The target is a protein from Verrucomicrobiota that contains a ParE-like toxin domain. Its binding site runs from a serine-rich stretch near the N-terminus across a helical surface bearing aromatic side chains and several arginines.

Target sequence: MTIPSSGTQEFWQLYRALPLPVRMLARKNYALWSANAFHPSLHFKSIGKPNWSVRVGDHYRAVGKFTGDSFLWQWIGTHEDYNKRF

The starting design is a 67-residue minibinder that lays its second helix along this site: SLLKIIREIKKIQAKIKKSVFAKIDKYKEAKKGNLSSKEKYLVNKIKDSLYMTQDSLDIIEEAIKKQ

All structures and outcomes here are computed by comparing predicted complexes, and none is measured. Each mutant is made from, and judged against, the best design so far, called the reference. Mutations are always in the binder, on its second helix unless noted.

The first mutant combines D48→A and S56→D. Binder D48 rests against target S6 and W12 and hydrogen-bonds to W12 and the G7 backbone, while S56 hydrogen-bonds to target R27. Predicted affinity drops sharply, and the model cannot place the binder reliably. Alanine cannot make the aspartate's hydrogen bonds, which may contribute, but the pair does not reveal which mutation is responsible.

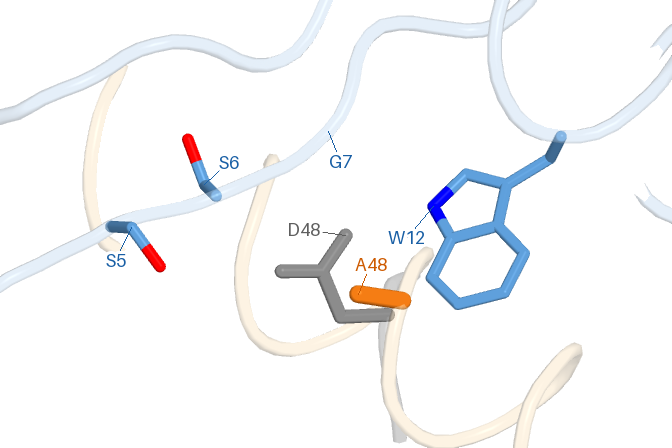
D48→A, overlaid on the reference pose near target S6, G7 and W12, with the old side chain gray, the new one orange and target residues blue. In every panel, a dashed line is a polar contact in that particular model; the discussion ignores those that don't recur across predictions.

Next come Y51→H and D58→H. Y51 lies against target W12 and R16, and D58 forms a salt bridge with target R23. When you put both histidines in, predicted affinity holds, and the reference stays. H51 keeps only the W12 contact, H58 hydrogen-bonds to R23, and binder I59 loses touch with target M24. Histidine, both aromatic and polar, seems able to do part of each job.

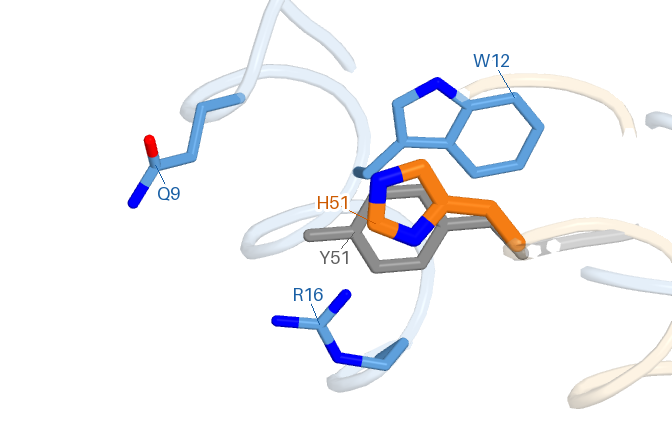
Y51→H beside target Q9, W12 and R16.

M52→Q, D55→Q and E62→Y arrive together. M52 sits against target W12 and R27, D55 hydrogen-bonds to target Y15 and pairs with R23 and R27, and E62 touches target L20. Modelled binding goes far down, with no dependable pose. Losing a negative charge between arginines is a plausible cause, as is making position 52 more polar.

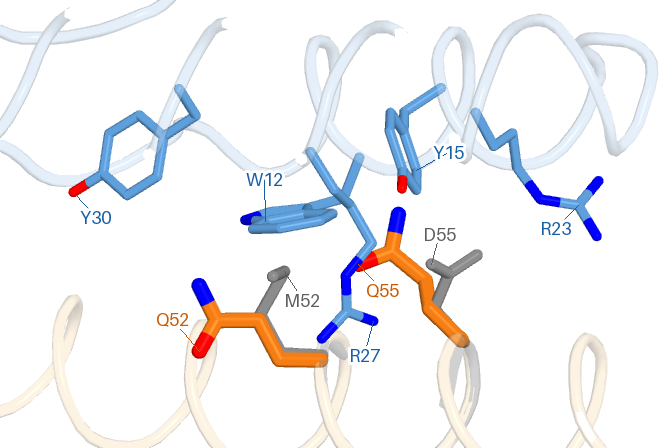
D55→Q and M52→Q, overlaid on the reference pose near target W12, Y15, R23 and R27.

N44→Q lengthens a side chain that hydrogen-bonds to target S6, and Y51→F removes the hydroxyl from the ring lying on target W12 and R16. The predicted direction for binding is steeply downward. The complex becomes uncertain, leaving no contacts to explain why such conservative changes cost so much.

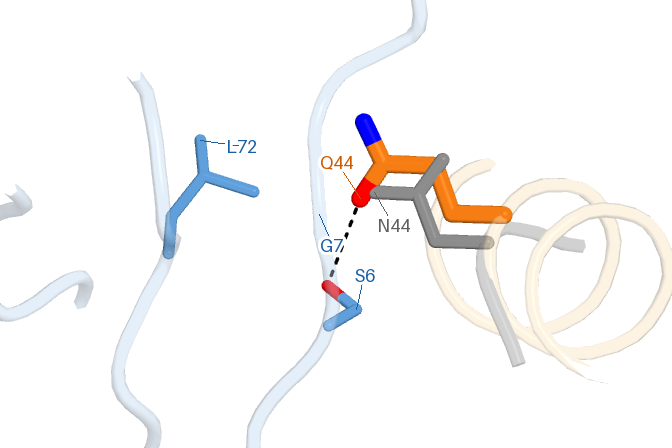
N44→Q beside target S6, G7 and L72.

Another mutant carries D48→V, D55→T and S56→R. The original residues bond to target G7 and W12, to Y15, R23 and R27, and to R27, respectively. Per the model, this set probably impairs recognition severely, and no clear binding mode emerges. Removing acids while adding a positive charge near R27 likely suits this basic surface poorly.

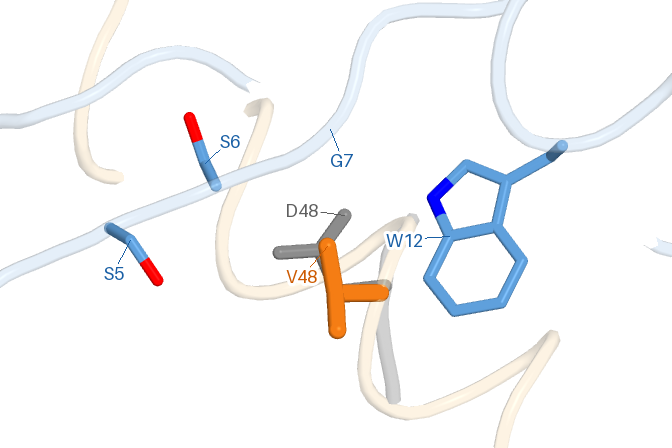
D48→V, overlaid on the reference pose near target S6, G7 and W12.

N44→V, D55→E and I59→V alter, in turn, the partners of target S6, of the Y15, R23 and R27 cluster, and of M24. Once they are introduced, the design is expected to bind much more weakly, and its position is unresolved. Glutamate preserves the charge at 55, so either its extra length matters or the valines do the damage.

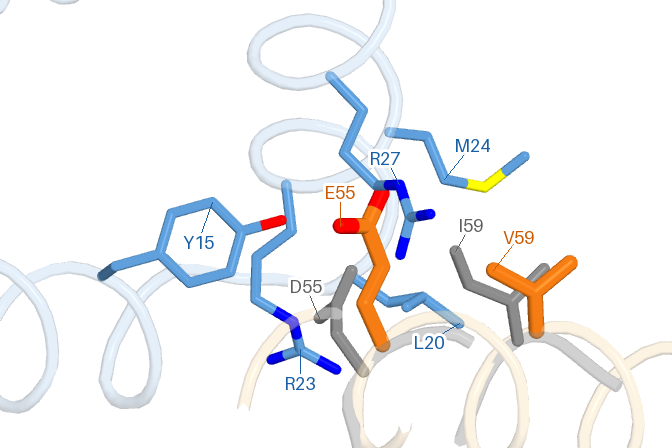
D55→E and I59→V among target Y15, R23, M24 and R27.

D48→A now appears with Q54→E. D48 bonds to target G7 and W12, whereas Q54 only grazes target R16. Predicted affinity is maintained, and the reference is unchanged. A48 still touches W12, and E54 and D55 both form salt bridges with R16. Binder K47 gains a hydrogen bond to target Q9, while N44 lets go of target S6. The added charge pairing may offset the losses around position 48.

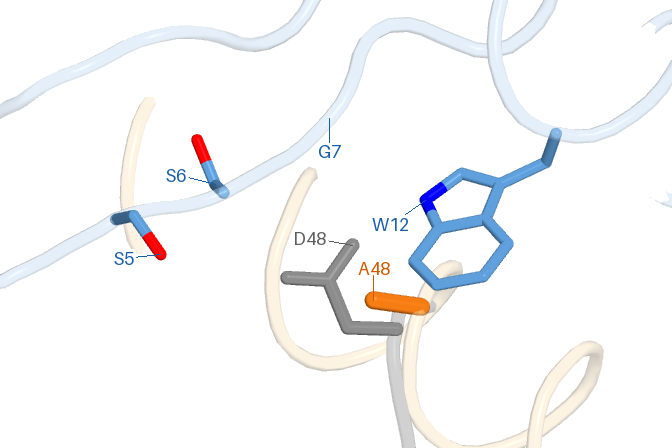
D48→A beside target S5, S6, G7 and W12.

M52→I branches the side chain resting on target W12 and R27, and D55→L replaces the acid facing Y15, R23 and R27. With these in the binder, computed affinity falls a long way, and no trustworthy complex forms. Leucine roughly resembles aspartate in shape but offers arginines no charge, which may be the problem.

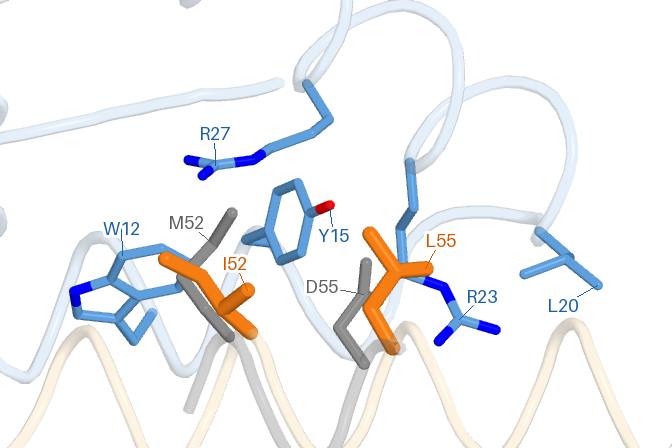
D55→L and M52→I among target W12, Y15, R23 and R27.

Y41→W enlarges a ring nestled among target P4, S5, S6 and S70, and D58→E extends the acid paired with R23. Here predicted binding goes down. E58 keeps the salt bridge, but W41 touches only P4. Binder N44 loses target S6 and Y51 loses target R16, although D48 gains a hydrogen bond to S6. The larger ring probably fits this serine-lined corner less well.

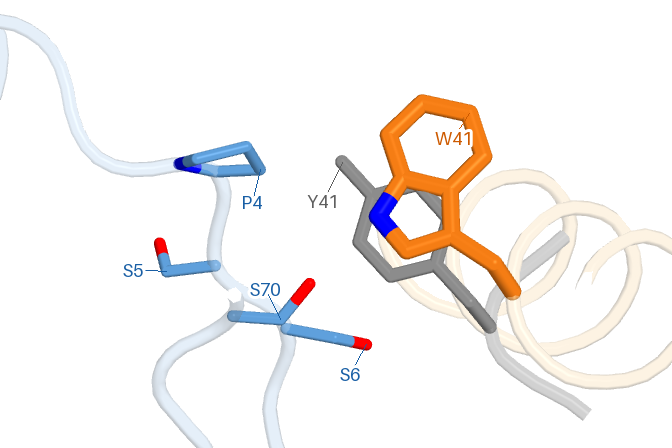
Y41→W beside target P4, S5, S6 and S70.

F21→L changes a first-helix residue with no lasting target contact, and S56→E changes the hydrogen-bond partner of target R27. Modelled binding heads sharply downward, without a settled pose. An acid near arginine looks sensible, so the contacts offer no explanation. Glutamate might be too long, or losing F21 might disturb the binder's own packing in this combination.

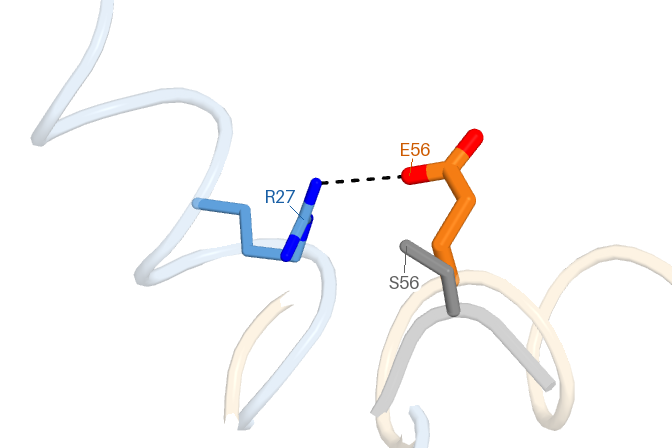
S56→E beside target R27.

N44→H and D55→S replace the amide bonded to target S6 and the acid held by Y15, R23 and R27. According to the model, recognition probably suffers greatly, and the binder's placement is unreliable. Serine is short and neutral, so it is unlikely to stand in for those salt bridges.

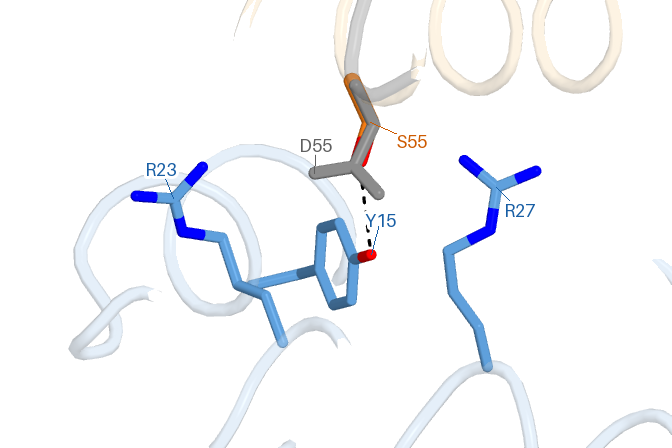
D55→S among target Y15, R23 and R27.

Y41→L removes the ring lying on target P4 and the nearby serines, while D55→M puts a flexible, nonpolar chain where the acid meets Y15, R23 and R27. With both introduced, the design becomes a far weaker binder in the prediction, with no convincing pose. Lost charge pairing is again a suspect, possibly compounded by poorer packing at 41.

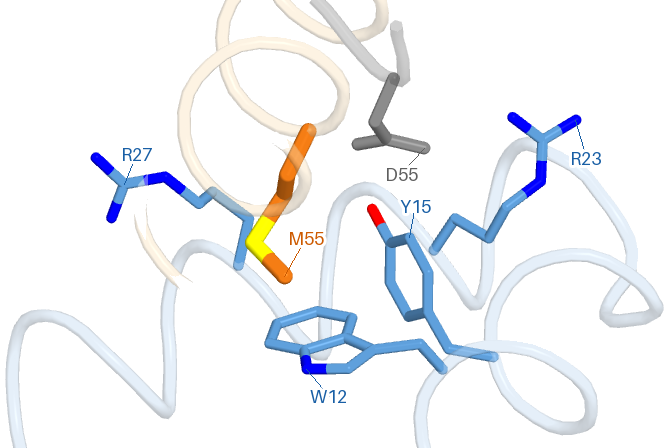
D55→M among target W12, Y15, R23 and R27.

N44→S, D48→M and Y51→R change successive helical turns that together cover target S6, G7, W12 and R16. This mutant's computed affinity decreases greatly, and its docking is uncertain. Methionine cannot reproduce D48's hydrogen bonds, and the new arginine may repel R16.

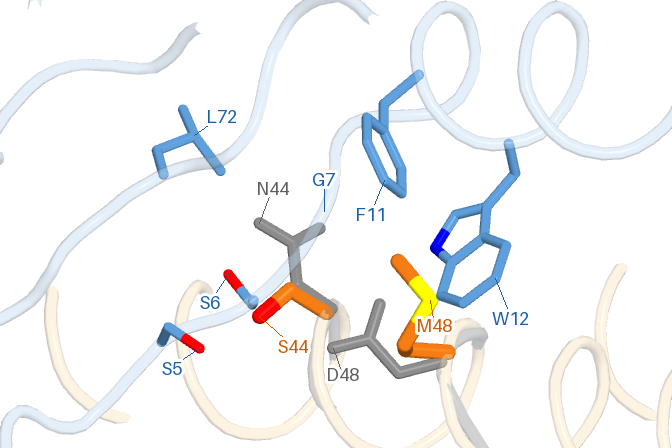
D48→M and N44→S, overlaid on the reference pose near target S6, G7, W12 and L72.

S56→D and E62→D act on the serine that hydrogen-bonds to target R27 and the glutamate that leans on target L20. When you put them in, predicted affinity rises, and this mutant becomes the reference. D56 forms a salt bridge with R27, while D62 still touches L20. The new charge pair is the likelier source of the gain, though neither mutation is tested alone. It also suggests that D48→A was the liability in the first mutant.

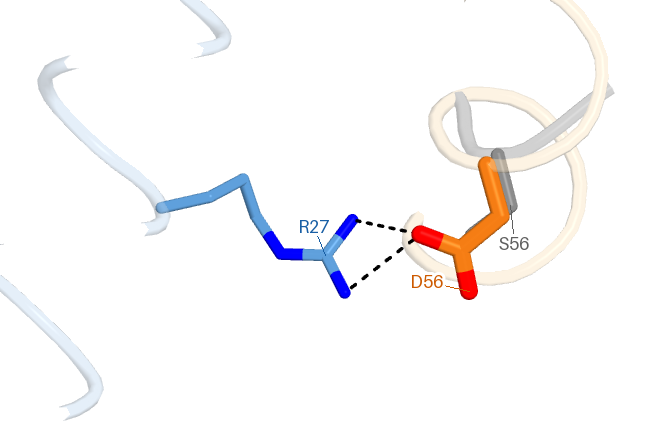
S56→D beside target R27.

E8→K reverses a first-helix charge with no persistent target contact, and K47→G removes a side chain that just brushes target Q9. Predicted binding goes up, and both mutations join the reference. K8 makes no steady contact either, and G47 only skims target W12, so the contacts do not explain the gain.

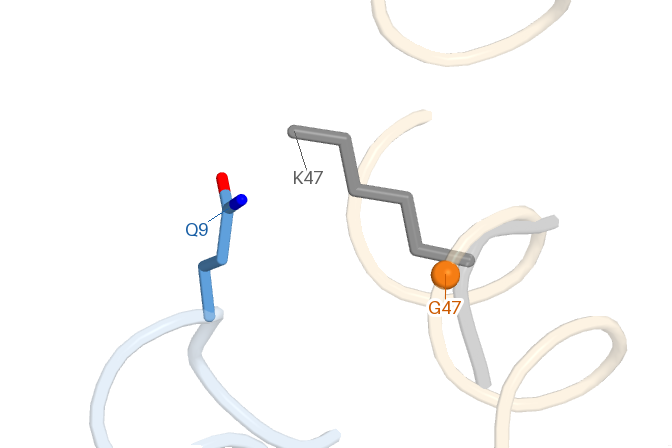
K47→G beside target Q9.

F21→L and Q54→E return, along with G33→N in the loop. In the current reference, F21 grazes target Q9, G33 has no regular partner, and Q54 rests on target R16. The direction for modelled binding is upward, and all three are carried forward. L21 and N33 add no contacts, but E54 keeps its packing and gains a salt bridge with R16, the most plausible benefit. L21 is tolerated here, which shifts suspicion toward S56→E in their earlier pairing.

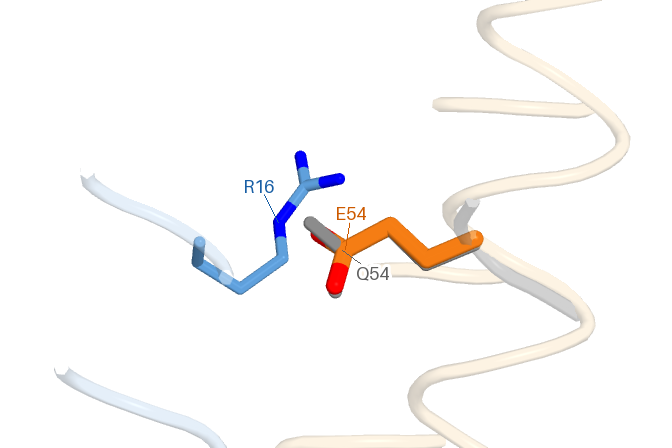
Q54→E beside target R16.

Y51→L and E54→Y alter neighbors on the helix face. Y51 now hydrogen-bonds to target Q9 and lies against Q9, W12 and R16, while E54 pairs with R16. Per the model, these mutations probably damage recognition badly, leaving no reliable pose, and the reference stays. Giving up both the ring at 51 and the charge at 54 likely leaves R16 poorly matched.

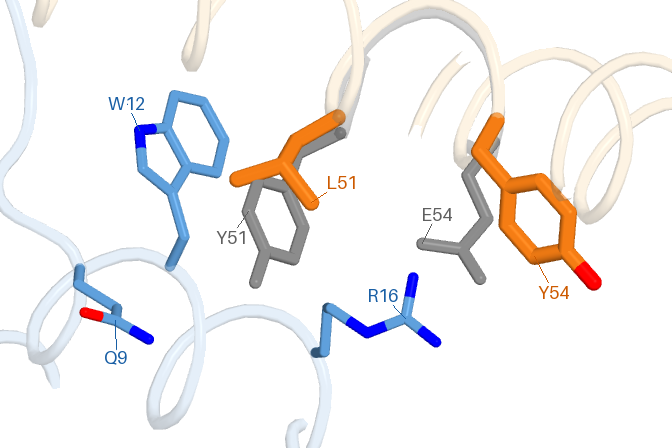
Y51→L and E54→Y beside target Q9, W12 and R16.

The best design overall carries E8→K, F21→L, G33→N, K47→G, Q54→E, S56→D and E62→D. Its interface is modelled with confidence, and it is predicted to bind far better than the start.

Final sequence: SLLKIIRKIKKIQAKIKKSVLAKIDKYKEAKKNNLSSKEKYLVNKIGDSLYMTEDDLDIIEDAIKKQ

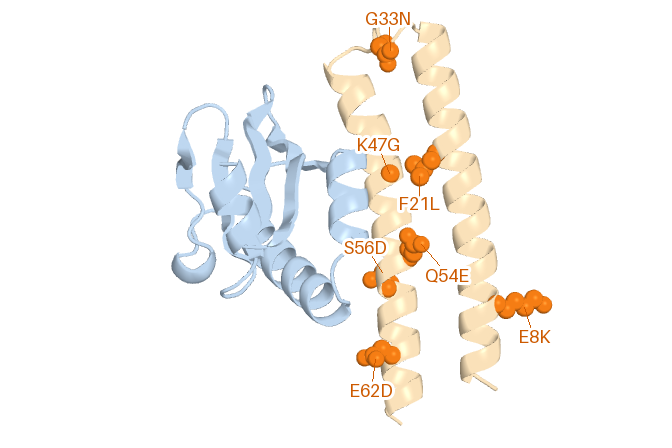
The final complex, with the target pale blue, the binder pale orange and side chains that differ from the start as orange spheres.

For this target, the predictions favor a helix that presents acids to R16, R23 and R27. Binder D55 sits at the center, reaching those arginines and target Y15. Every mutant that replaces it fares far worse, though each carries other mutations too. Around it, the favored residues are glutamate at 54 for R16, aspartate at 56 for R27, and an acid or hydrogen-bond partner at 58 for R23. Farther along, binder I59 and D62 cover target M24 and L20.

The rest of the interface appears to depend on shape and hydrogen bonding. Binder Y41, N44 and K45 fit against the target's N-terminal stretch, D48 bonds to target G7 and W12, and M52 and an aromatic ring at 51 pack against W12. Since the mutations come in groups, the cautions are tentative, but the predictions argue against neutral or longer residues at 55, arginine at 51 or 56, glutamate at 56, replacing Y41 or N44, and giving up D48 without a compensating contact.